Fitting a Minibinder to a Ribonuclease P Protein

The ribonuclease P protein component from Spirochaetota posed a problem of mixed chemistry. Its sequence was rich in arginine and lysine, interspersed with acidic, aromatic and aliphatic residues. Covering nonpolar side chains on such a protein can pay, but any polar group buried alongside them needs a partner to replace the water it loses.

Target sequence: MRRRSTENTQSGIQEERQDRSFPKSLRVRKTKEIDLIFEKGARFSCKGMRMHVLLKEGQESRVAFIAGRAFSGAVTRNRAKRLAREAWRHIRNSVKPGFDIVFVLYPGLETFVDCYSAMQYLLRKADLLL

Starting sequence of the 81-residue minibinder: MISIGEEDGFYEVRVIVNGDLVEMTYGDTPLEAAQIYLEGVEVHIAELEKQEQSKEVKKELKEYKNYKKQVKALIKELEAQ

A model of the two together, with the target as the first chain:
Amino acid sequence: MRRRSTENTQSGIQEERQDRSFPKSLRVRKTKEIDLIFEKGARFSCKGMRMHVLLKEGQESRVAFIAGRAFSGAVTRNRAKRLAREAWRHIRNSVKPGFDIVFVLYPGLETFVDCYSAMQYLLRKADLLL
Amino acid sequence: MISIGEEDGFYEVRVIVNGDLVEMTYGDTPLEAAQIYLEGVEVHIAELEKQEQSKEVKKELKEYKNYKKQVKALIKELEAQ
Repeated sequence: MRRRSTENTQSGIQEERQDRSFPKSLRVRKTKEIDLIFEKGARFSCKGMRMHVLLKEGQESRVAFIAGRAFSGAVTRNRAKRLAREAWRHIRNSVKPGFDIVFVLYPGLETFVDCYSAMQYLLRKADLLL
Repeated sequence: MISIGEEDGFYEVRVIVNGDLVEMTYGDTPLEAAQIYLEGVEVHIAELEKQEQSKEVKKELKEYKNYKKQVKALIKELEAQ
């Protein structure tokens, strides 16, 4: 039995601008803010992910993603950060307001579900979910 | 195959395919670990359904729908205990 031949339709997917600026940033970006979270924040860990959480003045929780030193290169670091950002996008509306959060990523979370599940577990452990 | 293991007061939901560990989720109880895994799978399925349905996307979608069925059966079993 033979299948029909080639499809001549090209994907029309355009690159979309990601990381567009919001009027109010939901990312912790300044080095001194991140250092404070590491110094003063509560720490929670599981395989492949560590979370530091600091209660702050403000209405919306903010996040940063940092790849730990164990990654073999930029490609694996960037993939880990991308998976973590995607997981956060799905969870963030369930997170209590008023926190600055840093996720430190390590190798071992290979799929979206690995990363989502780790993040969900840590947030539940820290009592940060609504 | 989805199974549950225990290590030092943590429970692990393990997804094993052809002898390889594919995915794993932790929880403080077996039910929590399974519920967290189900949530992650449901989110991933929904995202795959929004994508162009290439052969690769359809294959992955079929795999995760199978995992969803298995973990739902596991949850039902755990709730009966």

All structures and binding outcomes here were predictions from modelled interfaces, not measurements. Each variant carried one replacement in the binder and was compared with the running best, initially the starting design, which had no reliable placement on the target.

The E52Q variant, modelled in complex with the target, seemed no different as a binder. It removed a negative charge from a loop, but neither version docked convincingly, so the comparison said little. The starting design was kept.

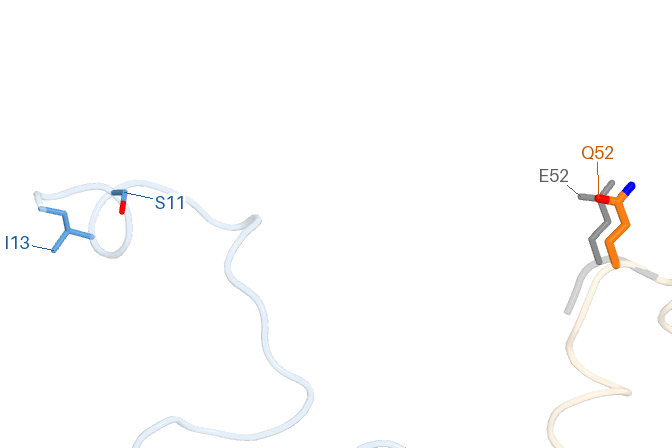
E52Q is shown near target S11 and I13, with the old side chain in gray, the new one in orange and target residues in blue. Dashes in these pictures mark polar contacts in a single prediction; only those that persist from model to model count as bonds in the text.

The G40V change was predicted to hurt binding. It put a branched side chain into the first helix, where glycine had none. With both placements uncertain, no contact could explain the decline, and glycine stayed.

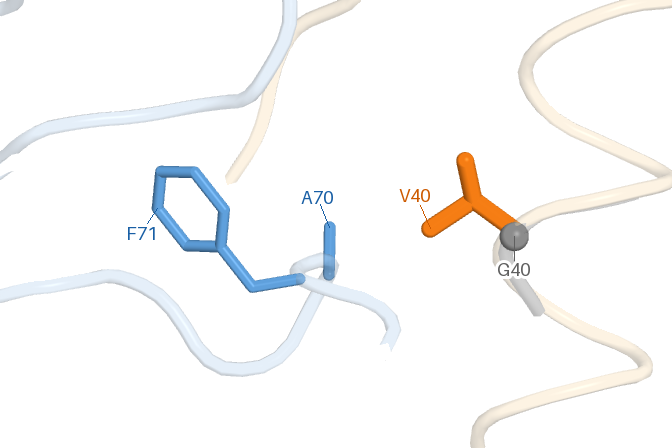
G40V is shown with target A70 and F71, the old binder laid onto the new pose.

Set against the running best, E39Y was weaker in the prediction. An aromatic ring replaced a carboxylate on the same helix. Again there was no trustworthy complex to interpret, and the replacement was dropped.

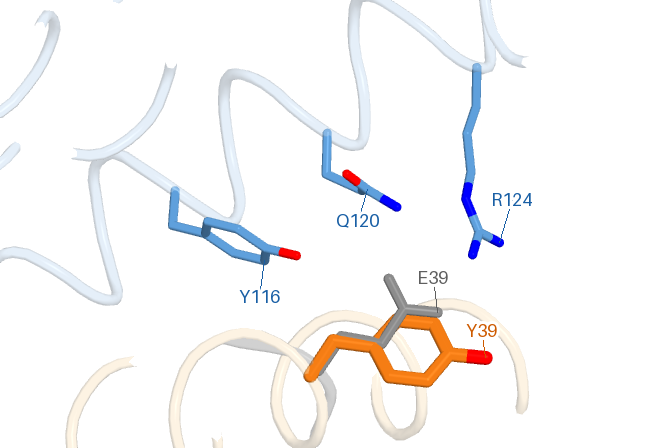
E39Y is shown with target Y116, Q120 and R124.

In the presence of G40A, modelled binding appeared enhanced. The binder now took up a credible position, with the new methyl group resting against target V113 and Y116. Alanine favors a helix more than glycine does, and it could fill a shallow space. Valine, bulkier and less suited to helices, may have failed on either count. G40A became the running best.

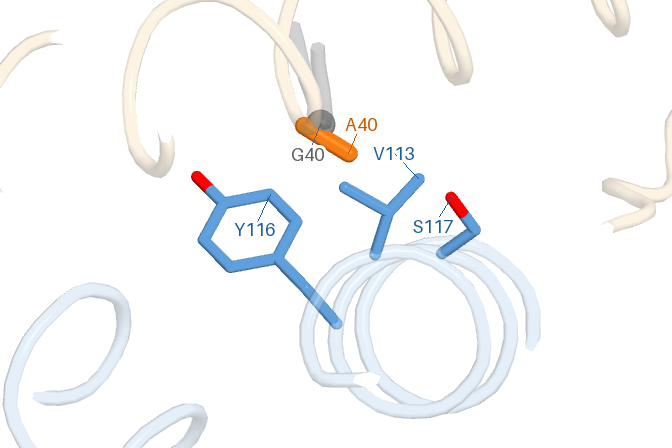
G40A is shown with target V113, Y116 and S117.

With G27E in place, the binder was predicted to fall far short of the running best. Glycine in the third strand had just grazed target Y121, and with glutamate the complex could no longer be placed reliably. There was probably too little room for a long, charged side chain.

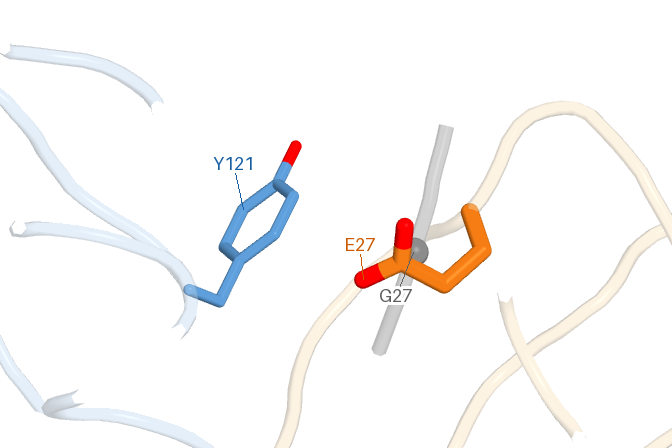
G27E is shown with target Y121, the variant laid onto the earlier design's pose.

D28E weakened predicted binding. The loop aspartate had formed a hydrogen bond to target Y121 and a salt bridge with target K125, whereas glutamate only brushed both. Since the charge was unchanged, the extra methylene presumably carried the carboxylate out of position. Aspartate was retained.

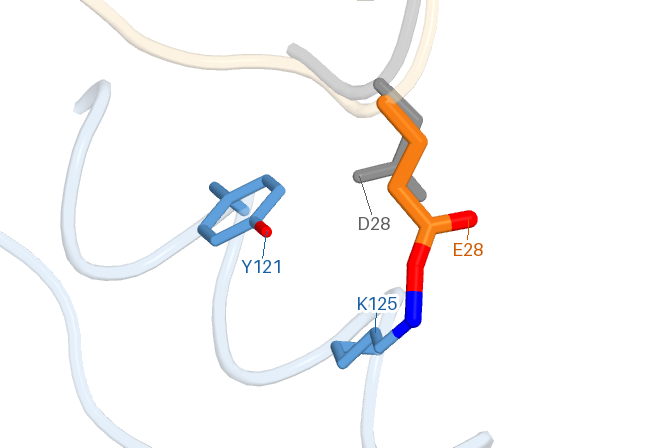
D28E is shown with target Y121 and K125.

The H44L variant seemed about as good a binder in the model. Leucine kept the histidine's packing on target F112 and V113 and also reached target I13. Elsewhere, binder L48 and Q51 met target G12, and binder D28 gained packing on target Y121 while binder Y26 lost it. Either side chain apparently covered the nonpolar patch adequately, and the added contacts brought no net benefit. Histidine stayed.

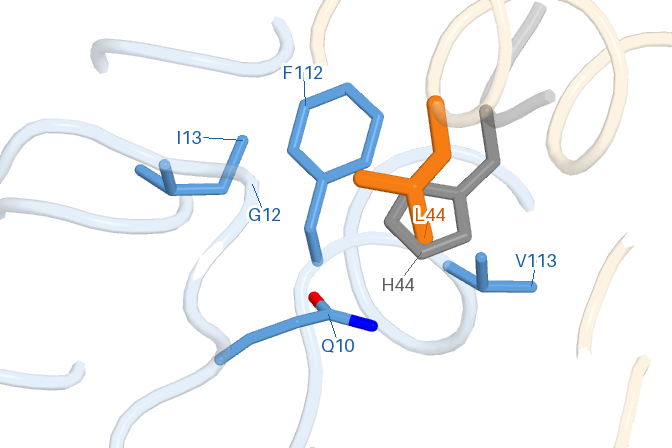
H44L is shown with target Q10, G12, I13, F112 and V113.

The E47Q change was neutral for predicted binding. Glutamate in the first helix had paired with target R89 and leaned on target H90. Glutamine gave up the salt bridge but hydrogen-bonded to target E86 and H90, while packing on H90 and F112. Beside both an acid and a base, the two arrangements plausibly came out even. The running best was unchanged.

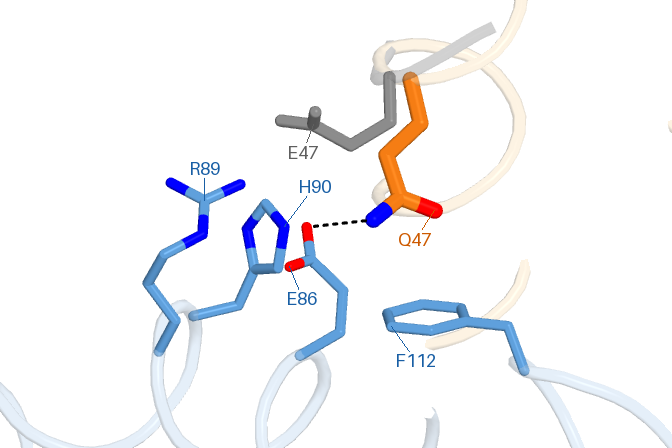
E47Q is shown with target E86, R89, H90 and F112.

Compared with the running best, V43H was computed to be far weaker. Valine in the first helix had nestled among the rings of target H90, F112 and Y116, and with histidine no dependable complex remained. That enclosure likely suited a compact hydrocarbon better than a larger, polar ring.

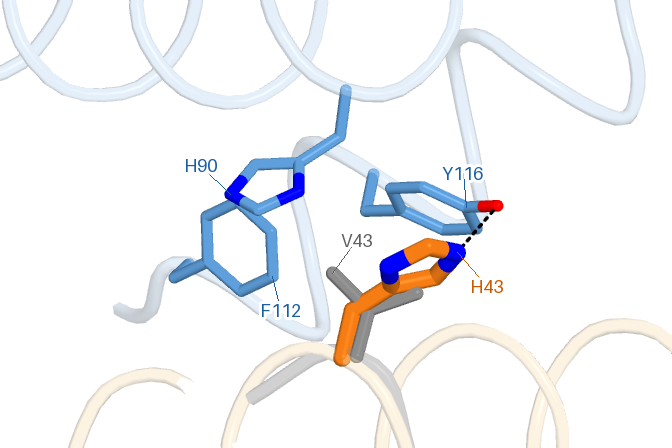
V43H is shown with target H90, F112 and Y116.

When the binder carried Y64V, predicted binding was greatly diminished. Tyrosine had reached from the second helix to target V113, and shortening it left the docking uncertain. The ring may have helped enclose V113 or supported the binder's own fold, and the contacts could not separate these roles. Tyrosine was kept.

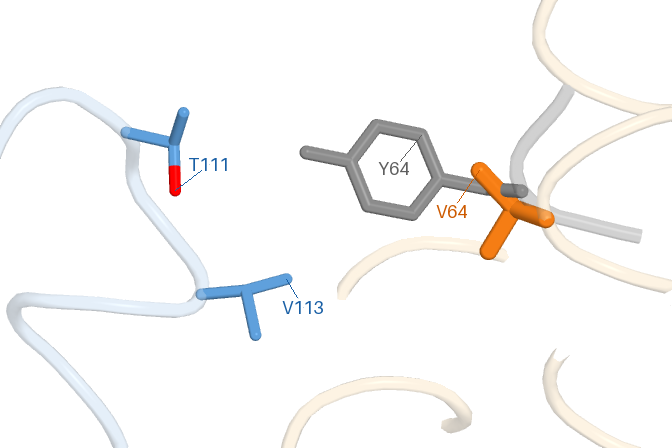
Y64V is shown with target T111 and V113.

With Y26Q in place, the binder was expected to outbind the running best by a wide margin. Tyrosine in the third strand had lain against target C46, K47 and Y121. Glutamine still packed on C46 and Y121 and added a hydrogen bond to the backbone of K47. Binder E12 also gained a salt bridge with K47, and binder D28 settled against Y121. The slimmer amide seemed to supply a polar partner while letting its neighbors approach. Y26Q joined G40A in the running best.

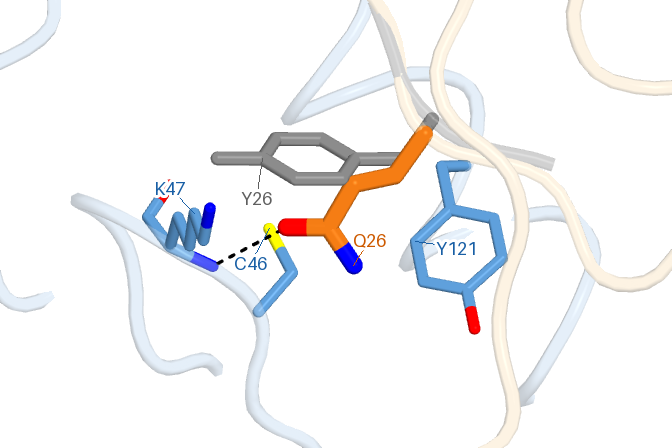
Y26Q is shown with target C46, K47 and Y121.

Q26E sharply weakened modelled binding. Glutamate lost the hydrogen bond to the target K47 backbone and made only glancing contact with C46, K47 and Y121. Although similar in shape to glutamine, a carboxylate cannot donate a hydrogen bond and is costly to bury, which could explain why even a nearby lysine did not compensate. Glutamine remained.

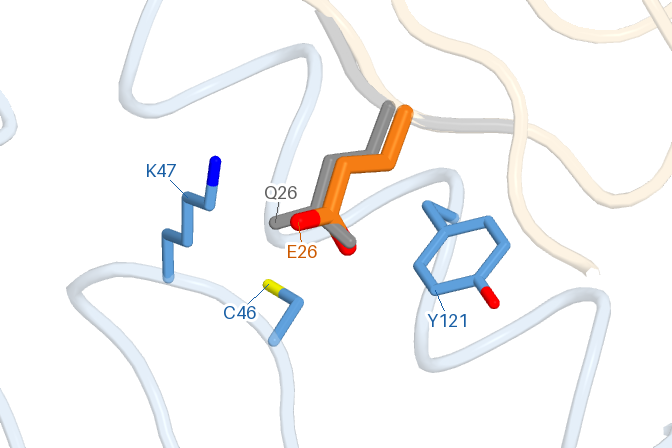
Q26E is shown with target C46, K47 and Y121.

The E23M variant, modelled with the target, seemed a much weaker binder. Glutamate in the third strand had hydrogen-bonded to target T111 and packed along T111, V113 and D114. Methionine kept only the V113 contact, suggesting that a nonpolar chain of similar length could not stand in for the polar tip.

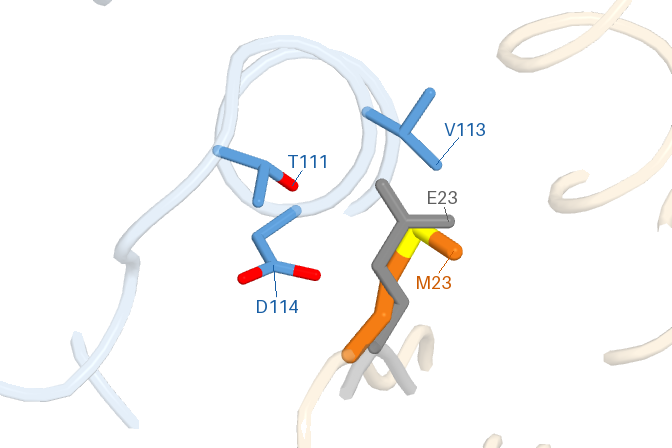
E23M is shown with target T111, V113 and D114.

The E23Q change made little difference to predicted binding. Like methionine, glutamine packed only on target V113, but it preserved the hydrogen bond to target T111. Together, the two variants pointed to that bond, rather than the charge or the wider packing, as the important feature. Glutamate was carried forward.

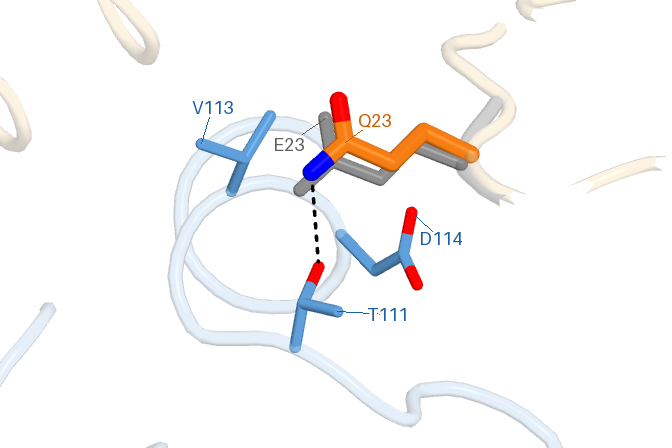
E23Q is shown with target T111, V113 and D114.

Measured against the running best only in the model, F10A was stronger. Phenylalanine in the second strand had made no lasting contact with the target, and alanine merely skimmed target Y121. However, binder E7 gained a salt bridge with target K47. The benefit was probably indirect, perhaps because removing the ring let the neighboring strand approach. F10A entered the running best.

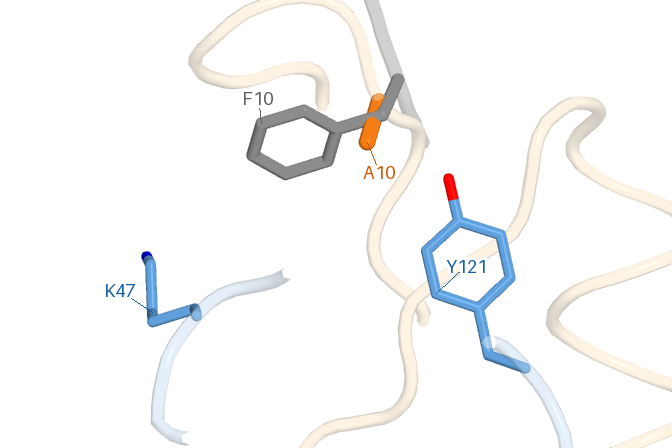
F10A is shown with target K47 and Y121.

In the presence of G27S, computed binding appeared severely diminished. Glycine's light touch on target Y121 gave way to an unreliable placement, as it had with glutamate. Since even a small, uncharged side chain fared badly, the position probably needed glycine's lack of bulk or its backbone freedom. Glycine was retained.

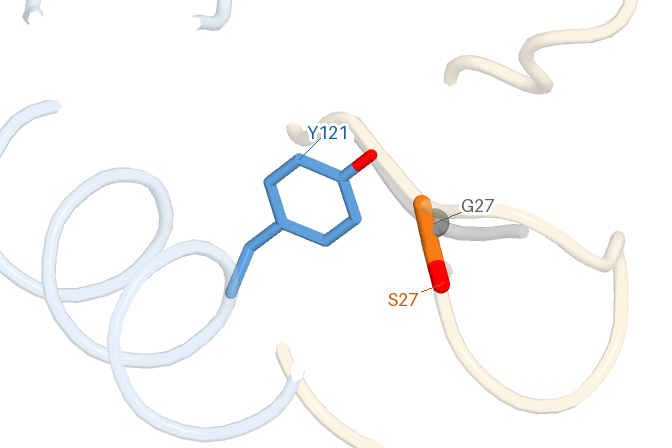
G27S is shown with target Y121, the nearby target residue.

The best design overall was F10A/Y26Q/G40A. It had a confidently modelled interface and was predicted to bind far better than the start.

Final sequence: MISIGEEDGAYEVRVIVNGDLVEMTQGDTPLEAAQIYLEAVEVHIAELEKQEQSKEVKKELKEYKNYKKQVKALIKELEAQ

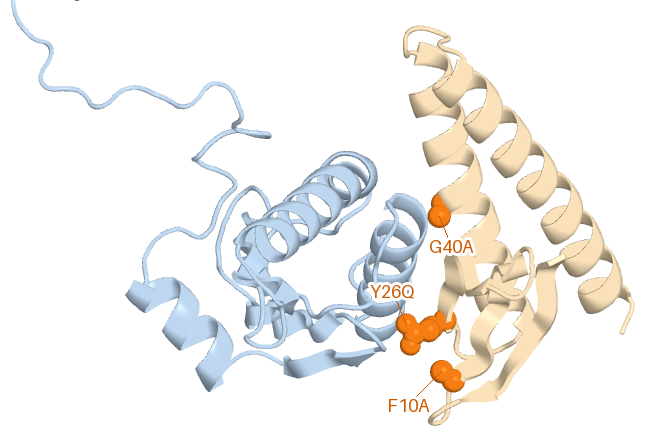
The whole final complex is shown with the target in pale blue, the binder in pale orange and the side chains that differ from the start as orange spheres.

On this target, the predictions favored a closely fitted nonpolar center around target F112, V113 and Y116. The binder covered it with a small alanine at 40, a compact valine at 43, histidine or leucine at 44 and a large tyrosine at 64, assisted by Y37 and V41. Binder I36 lay farther along the same target helix, against S117, Q120, Y121 and R124.

Around that center, the predictions favored precisely placed polar groups: glutamate or glutamine at binder position 23 for target T111, a neutral amide at 26 for the target K47 backbone, and a short aspartate at 28 for target Y121 and K125. Binder M24 and T25 added hydrogen bonds to target D114 and S117. Acids met the surrounding bases, with binder E7 and E12 at target K47, and binder E32 and E39 at target R124. Binder position 47, near target E86 and R89, accepted an acid or an amide, and alanine was preferred to phenylalanine at 10.

The models argued against replacing binder G27, adding bulk beyond alanine at 40, putting a polar ring at 43, shortening 64 or removing the hydrogen-bonding group at 23. They also disfavored tyrosine or a carboxylate at 26 and a longer acid at 28, so even beside the target's lysines, negative charge was favored only where its geometry fitted.